A binder for this site on the Hpt domain-containing protein from Hymenobacter had to solve a problem of mixed chemistry. The helical surface placed greasy leucine, valine, isoleucine and methionine side chains beside a charged glutamate and several polar groups. Covering nonpolar surface is generally favorable, but taking a polar group out of water is costly unless it finds a new partner.

The target sequence was: MLARGRVRQNASAPPAPPTTTTIMVFSSPHPAPEVPLYHFDRLGRLGQNPAVVREIKALFVQLVPGQVRELKLAVEAGEWLAAEQGAHSLKSMFGNLGMDEIVAQLRQVEDLARQGTDQRQQQLIVQAIDHTATVVAQCFTQDLQPAH

The starting binder was a nanobody (VHH): DVQLVESGGGLVQPGGSLRLSCAASGRTSDIYTMGWFRQAPGKAREFVVAISDDGRTEDAVSLEGRFTISRDNAKNTVYLQINSLRPEDTAVYYCASTHVRFRYVLLFDFFYQYWGQGTLVTVSS

Computed backbone of the complex, before any changes:
Amino acid sequence: MLARGRVRQNASAPPAPPTTTTIMVFSSPHPAPEVPLYHFDRLGRLGQNPAVVREIKALFVQLVPGQVRELKLAVEAGEWLAAEQGAHSLKSMFGNLGMDEIVAQLRQVEDLARQGTDQRQQQLIVQAIDHTATVVAQCFTQDLQPAH
Amino acid sequence: DVQLVESGGGLVQPGGSLRLSCAASGRTSDIYTMGWFRQAPGKAREFVVAISDDGRTEDAVSLEGRFTISRDNAKNTVYLQINSLRPEDTAVYYCASTHVRFRYVLLFDFFYQYWGQGTLVTVSS
């Protein structure tokens, strides 16, 4: 089942249809919505509950940037067990957000760390993951702000 | 930090019962939720059951209520009662805990910071 949706963030809006959610256009009238950076469709009915979605966003902000930083440090230090475990752990969170490309990147880091090889490649991948995680955390932080 | 030690695993016959224990030590004042996960050979780790600090429990629907969690706060210990054991319940069972309060996302292993080393349960004749 294709489980993509556009998230609407206002009090009067009906539930978003299961369409593309585009994180990069939340303040711009163009371009048209792109493939979403994240979605909650894999959570099934839980992803349709605003309280659950708010809880996941809050936990992402609280935990994920720090765990990505720990992964970066482990790869930089050649601490391969820690890198493998960190990459493995992060796959679950990003997978729940429908971020399959990052999950594939984390799987690649996990595999390379298990082999103890290609440190520079791992660093580049984790840097890209860090950038995306920062953007998502910024969007979630904004979504969690009280309306005033 | 928090240390978690599981015990009670072993060999049991189909239809039998088993009780696992998980004792927490260290900075236990920060433990809000404790849960059980399991991993069968060659499979992904899966949620079994958890108990939050407000006493609410949640179990995996696919396990048909055969798994029950309870908590002894005086001993910082949780228990997993497994009834009507089946061969597909053969797995390493892991205790996990988190210092972050959740209401809705108890089933996601990512949110648990501390993990035990696991205890093996084998269901076979």

All structures and outcomes here were predicted by a model, and none was measured experimentally. Numbering runs sequentially along each chain and follows no antibody scheme.

The starting nanobody met the target through its CDR3 loop. Each variant was compared with the reference, the best design up to that point.

## Variant 1: position 104

Changing tyrosine 104 to isoleucine made predicted affinity fall. Tyr104 had lain against target Ala51, Val52 and Glu55, with a backbone hydrogen bond to the glutamate. The variant could not be placed reliably, but a smaller, branched side chain may have covered this patch less well than a flat ring.

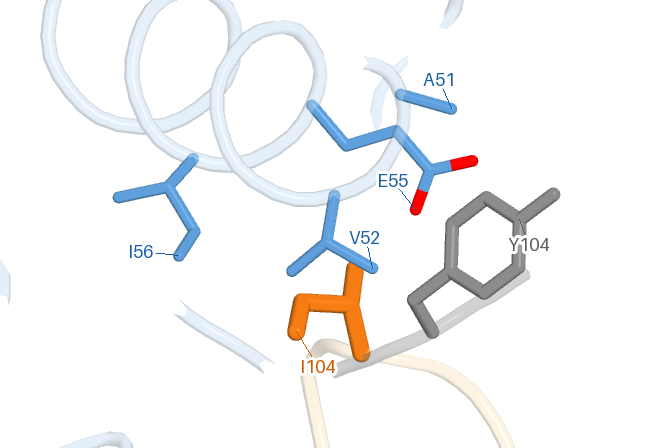
Tyrosine 104 to isoleucine is shown near target Ala51, Val52, Glu55 and Ile56, with the old side chain gray, the new one orange and target residues blue. Only one of the repeated predictions is pictured each time, with dashes for its possible hydrogen bonds; only those that persist from model to model count as bonds in the text.

## Variant 2: position 103

With arginine 103 to threonine, computed binding went down. Arg103 had made a backbone hydrogen bond to target Glu55, which threonine could in principle also make. The new contacts were uncertain, but arginine may have contributed a helpful positive charge or supported the loop's shape.

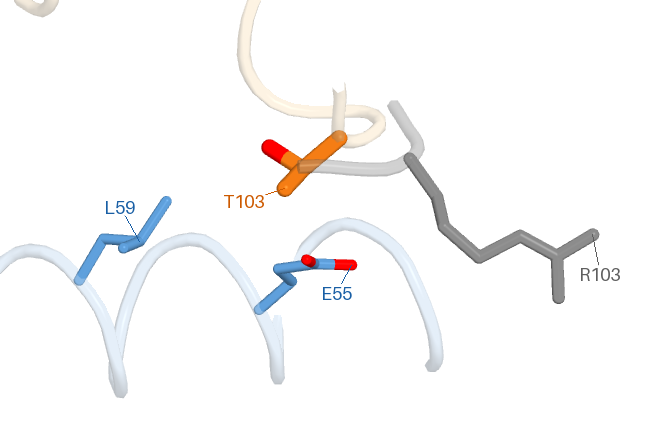
Arginine 103 to threonine is shown with target Glu55 and Leu59.

## Variant 3: positions 102 and 104

Phenylalanine 102 to leucine was paired with tyrosine 104 to glutamate, and the modelled interface deteriorated. Phe102 had rested on target Leu59, and Tyr104 on the patch around Glu55. No dependable pose emerged. Repulsion between the two glutamates was plausible, although neither substitution was isolated.

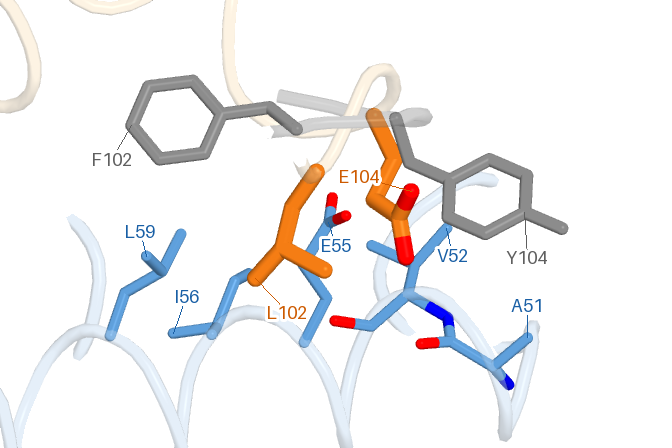
Phenylalanine 102 to leucine and tyrosine 104 to glutamate are overlaid on the earlier pose, near target Ala51, Val52, Glu55 and Leu59.

## Variant 4: positions 105 and 108

Valine 105 to histidine, together with phenylalanine 108 to leucine, sent computed binding down. Val105 had touched target Glu55 and Ile56, while Phe108 had met Leu43 and Asn96. The variant's placement was unclear, so a poor fit for the larger, polar histidine and the loss of aromatic packing both remained possible causes.

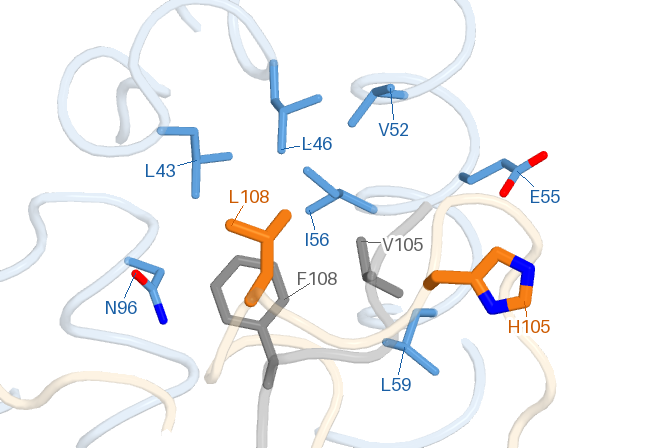
Valine 105 to histidine and phenylalanine 108 to leucine appear with target Leu43, Leu46, Glu55, Ile56 and Asn96.

## Variant 5: position 52

In the binder's CDR2, serine 52 to threonine caused predicted affinity to fall. The serine had made no persistent contact with the target, and the variant had no well-defined pose. The contacts did not explain this result.

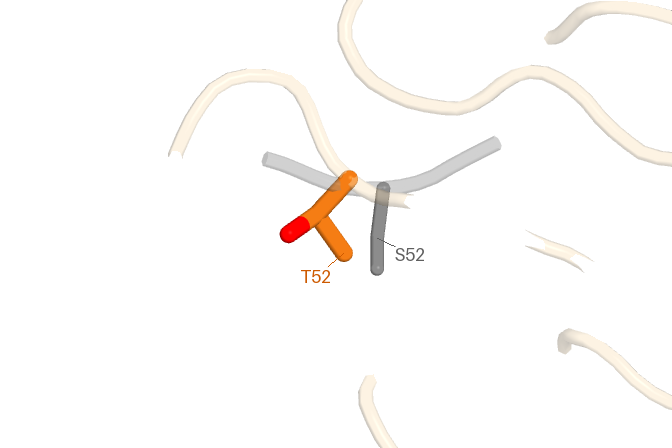
Serine 52 to threonine is shown, with no target residue near enough to draw.

## Variant 6: positions 103 and 104

When arginine 103 to leucine accompanied tyrosine 104 to isoleucine, the modelled interface deteriorated. Both original residues had formed backbone hydrogen bonds to target Glu55, and their replacements could not be located with confidence. The isoleucine had already been unfavorable alone, so the leucine's share was unknown.

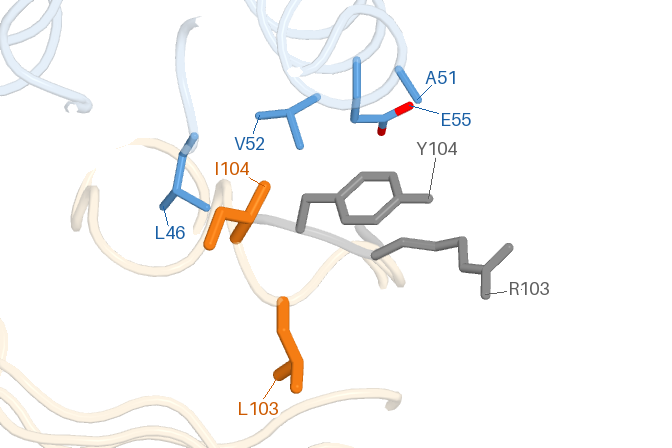
Arginine 103 to leucine and tyrosine 104 to isoleucine appear beside target Leu46, Ala51, Val52 and Glu55.

## Variant 7: positions 30 and 105

Aspartate 30 to serine was combined with valine 105 to threonine, and predicted affinity rose. Both substitutions were carried forward in the new reference.

Position 30, in CDR1, had no steady contact before or after. Val105 had packed against target Glu55 and Ile56 and made a backbone hydrogen bond to Glu55, whereas Thr105 lay against Leu46 in a shifted pose. Binder Phe108 also gained target Leu46, and binder Phe110 gained Asn96 while leaving Val64 and Gln67. Binder Val100 lost target Gln62.

Threonine keeps valine's branched shape but swaps a methyl for a hydroxyl, which may have suited this partly polar neighborhood. Neither substitution could be credited alone.

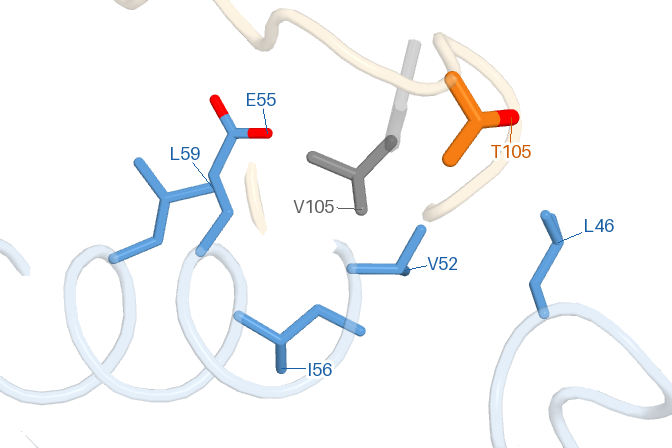
Valine 105 to threonine is shown among target Leu46, Val52, Glu55, Ile56 and Leu59.

## Variant 8: position 108

After the substitution of phenylalanine 108 to tyrosine, computed binding went down sharply. In the reference, the ring had sat against target Leu43 and Leu46. The variant gave no trustworthy pose, but leucine side chains offer a hydroxyl no hydrogen bond, so burying one there was probably costly.

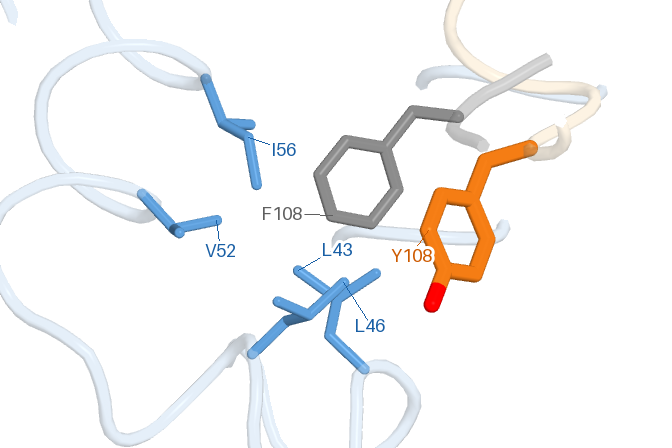
Phenylalanine 108 to tyrosine appears with target Leu43, Leu46, Val52 and Ile56.

## Variant 9: position 110

Phenylalanine 110 to leucine made the modelled interface deteriorate severely. Phe110 had spanned target Ile56, Ser92, Met93 and Asn96. Leucine's contacts were unresolved, but since it is also hydrophobic, the result suggested that the ring's size and shape mattered.

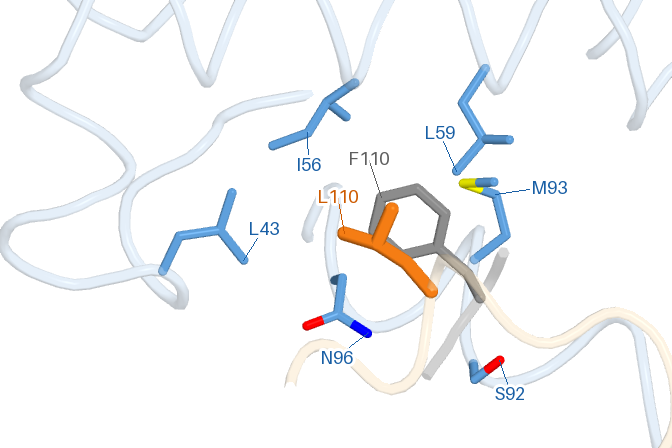
Phenylalanine 110 to leucine is shown near target Ile56, Ser92, Met93 and Asn96.

## Variant 10: position 110

With phenylalanine 110 to tyrosine, predicted affinity fell, though less steeply than with leucine. The pose was again uncertain. Keeping the ring may have preserved some packing around target Ile56 and Met93, while the hydroxyl may have been crowded or left without a partner.

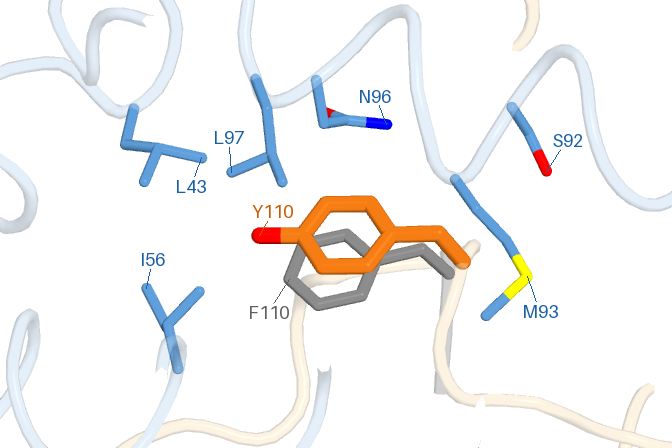
Phenylalanine 110 to tyrosine is overlaid on the earlier pose, among target Ile56, Ser92, Met93, Asn96 and Leu97.

## Variant 11: position 103

Changing arginine 103 to glycine drove computed binding far down. The variant settled into no clear pose, leaving the fate of the backbone hydrogen bond to target Glu55 unknown. Like threonine, glycine removed the charge and altered backbone preferences, and either effect could have mattered.

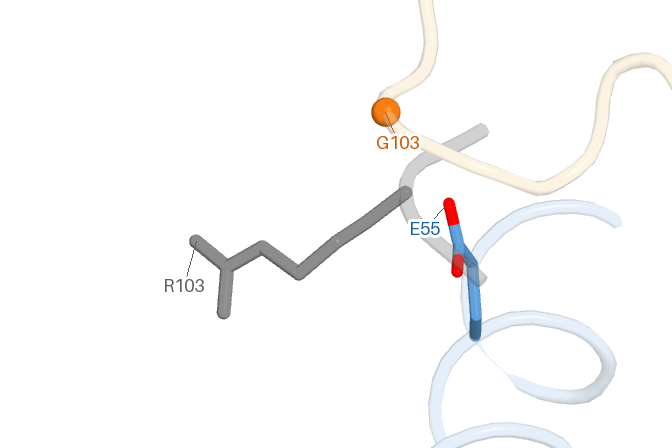
Arginine 103 to glycine is shown beside target Glu55.

## Variant 12: positions 103 and 108

Arginine 103 to threonine came with phenylalanine 108 to leucine, and predicted affinity fell steeply. The pair removed a positive charge near target Glu55 and a ring from Leu43 and Leu46. The new contacts could not be established, nor the loss divided between the two, although the threonine had been unfavorable alone in the starting design.

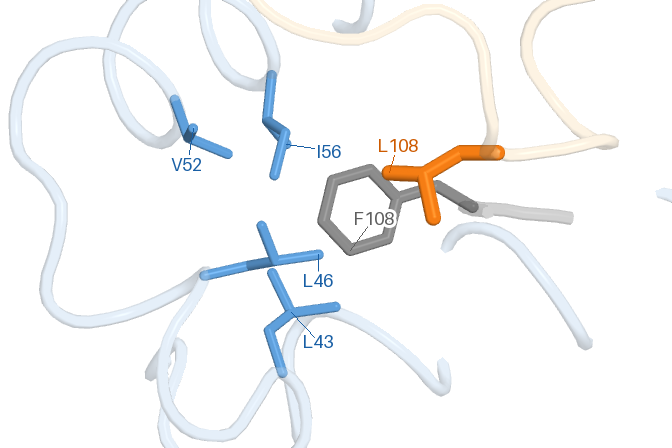
Phenylalanine 108 to leucine appears with target Leu43, Leu46, Val52 and Ile56.

## Variant 13: positions 103 and 111

On combining arginine 103 to leucine with phenylalanine 111 to leucine, the modelled interface deteriorated greatly. Arg103 had bonded to target Glu55, and Phe111 had leaned on Leu59. Neither replacement was placed reliably. Lost ring packing may have contributed, but position 111 was never changed alone.

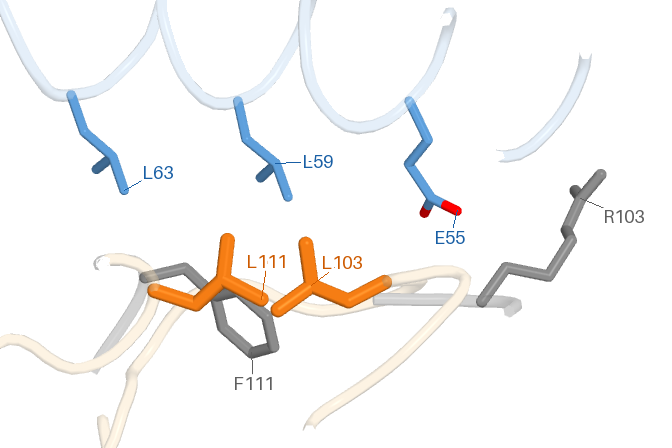
Arginine 103 to leucine and phenylalanine 111 to leucine are overlaid on the earlier pose, near target Glu55, Leu59 and Leu63.

## Variant 14: position 102

Phenylalanine 102 to glycine sent computed binding up by a large margin, and this variant became the reference. Phe102 had packed against target Glu55 and Leu59, whereas Gly102 only grazed Glu55. The pose shifted, and binder Thr105 now lay against Glu55, gaining both backbone and side-chain hydrogen bonds to it.

Removing the ring, or adding glycine's flexibility, may have let the loop bring the threonine hydroxyl to the carboxylate. On that reading, a residue that touched the target had been obstructing a better arrangement nearby.

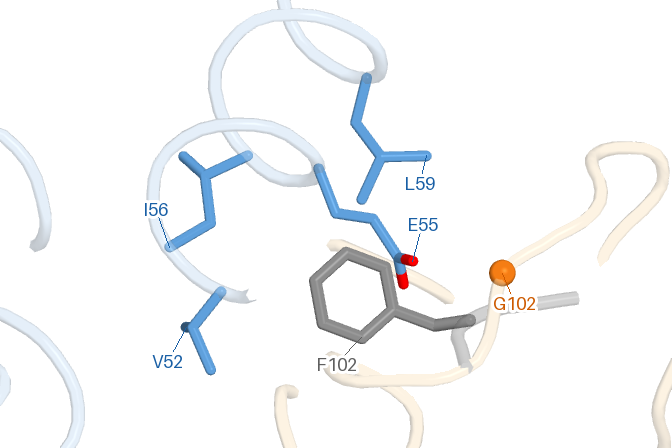
Phenylalanine 102 to glycine is shown with target Val52, Glu55, Ile56 and Leu59.

## Variant 15: position 101

With arginine 101 to tyrosine, predicted affinity fell sharply. Arg101 had only brushed target Leu59, and the tyrosine made no lasting contact. So small a difference in contacts did not account for so large a fall.

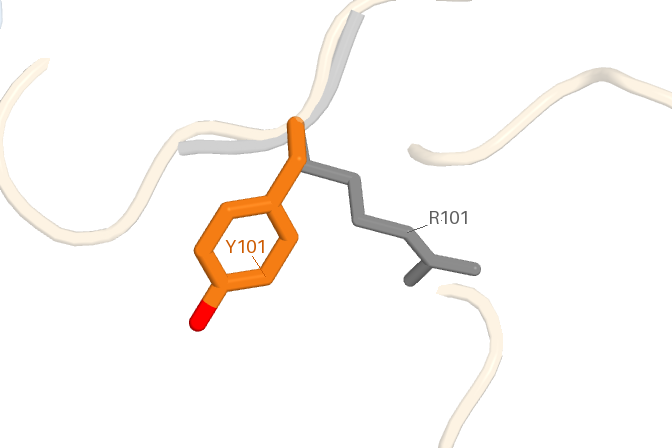
Arginine 101 to tyrosine is shown with the old binder overlaid on the new pose and no target residue close enough to draw.

## What the predictions favored

The best design was variant 14, carrying aspartate 30 to serine, phenylalanine 102 to glycine and valine 105 to threonine. Its predicted affinity was far above that of the starting nanobody, and its interface was modelled with moderate confidence.

Its sequence was: DVQLVESGGGLVQPGGSLRLSCAASGRTSSIYTMGWFRQAPGKAREFVVAISDDGRTEDAVSLEGRFTISRDNAKNTVYLQINSLRPEDTAVYYCASTHVRGRYTLLFDFFYQYWGQGTLVTVSS

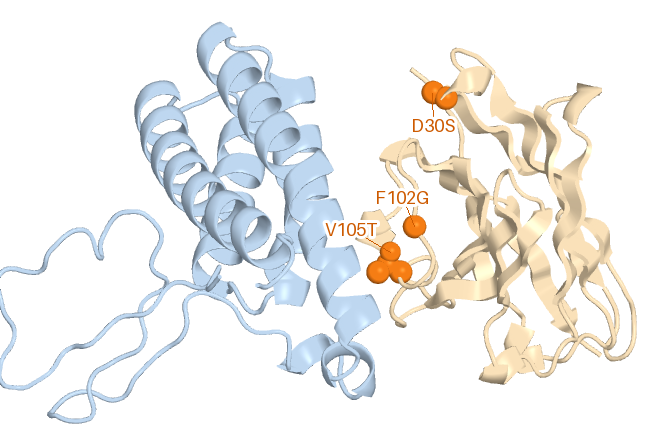
The whole final complex is shown with the target pale blue, the binder pale orange and the side chains that differ from the start as orange spheres.

The predictions favored a CDR3 that covered the nonpolar surface while supplying hydrogen bonds to target Glu55. Binder Arg103, Tyr104 and Thr105 made those bonds, with Tyr104 also covering target Ala51 and Val52. The preferred pattern was glycine at 102, arginine at 103, an aromatic ring at 104 and a small hydroxyl-bearing side chain at 105, though the last was never tested alone.

For hydrophobic packing, the predictions favored phenylalanine at binder position 108, against target Leu43 and Leu46, and at 110, against target Ile56, Leu59, Ser92, Met93 and Asn96. Binder Val100, Leu107, Phe111 and Gln113 added cover over the target's leucines, and binder Asp109 hydrogen-bonded to target Ser92, but none of these was varied alone.

The substitutions to avoid, by these predictions, were tyrosine at 108 or 110, leucine at 110, isoleucine at 104 and every tested replacement of Arg103. Binder Ser52 and Arg101 were also better kept, despite making little or no contact with the target.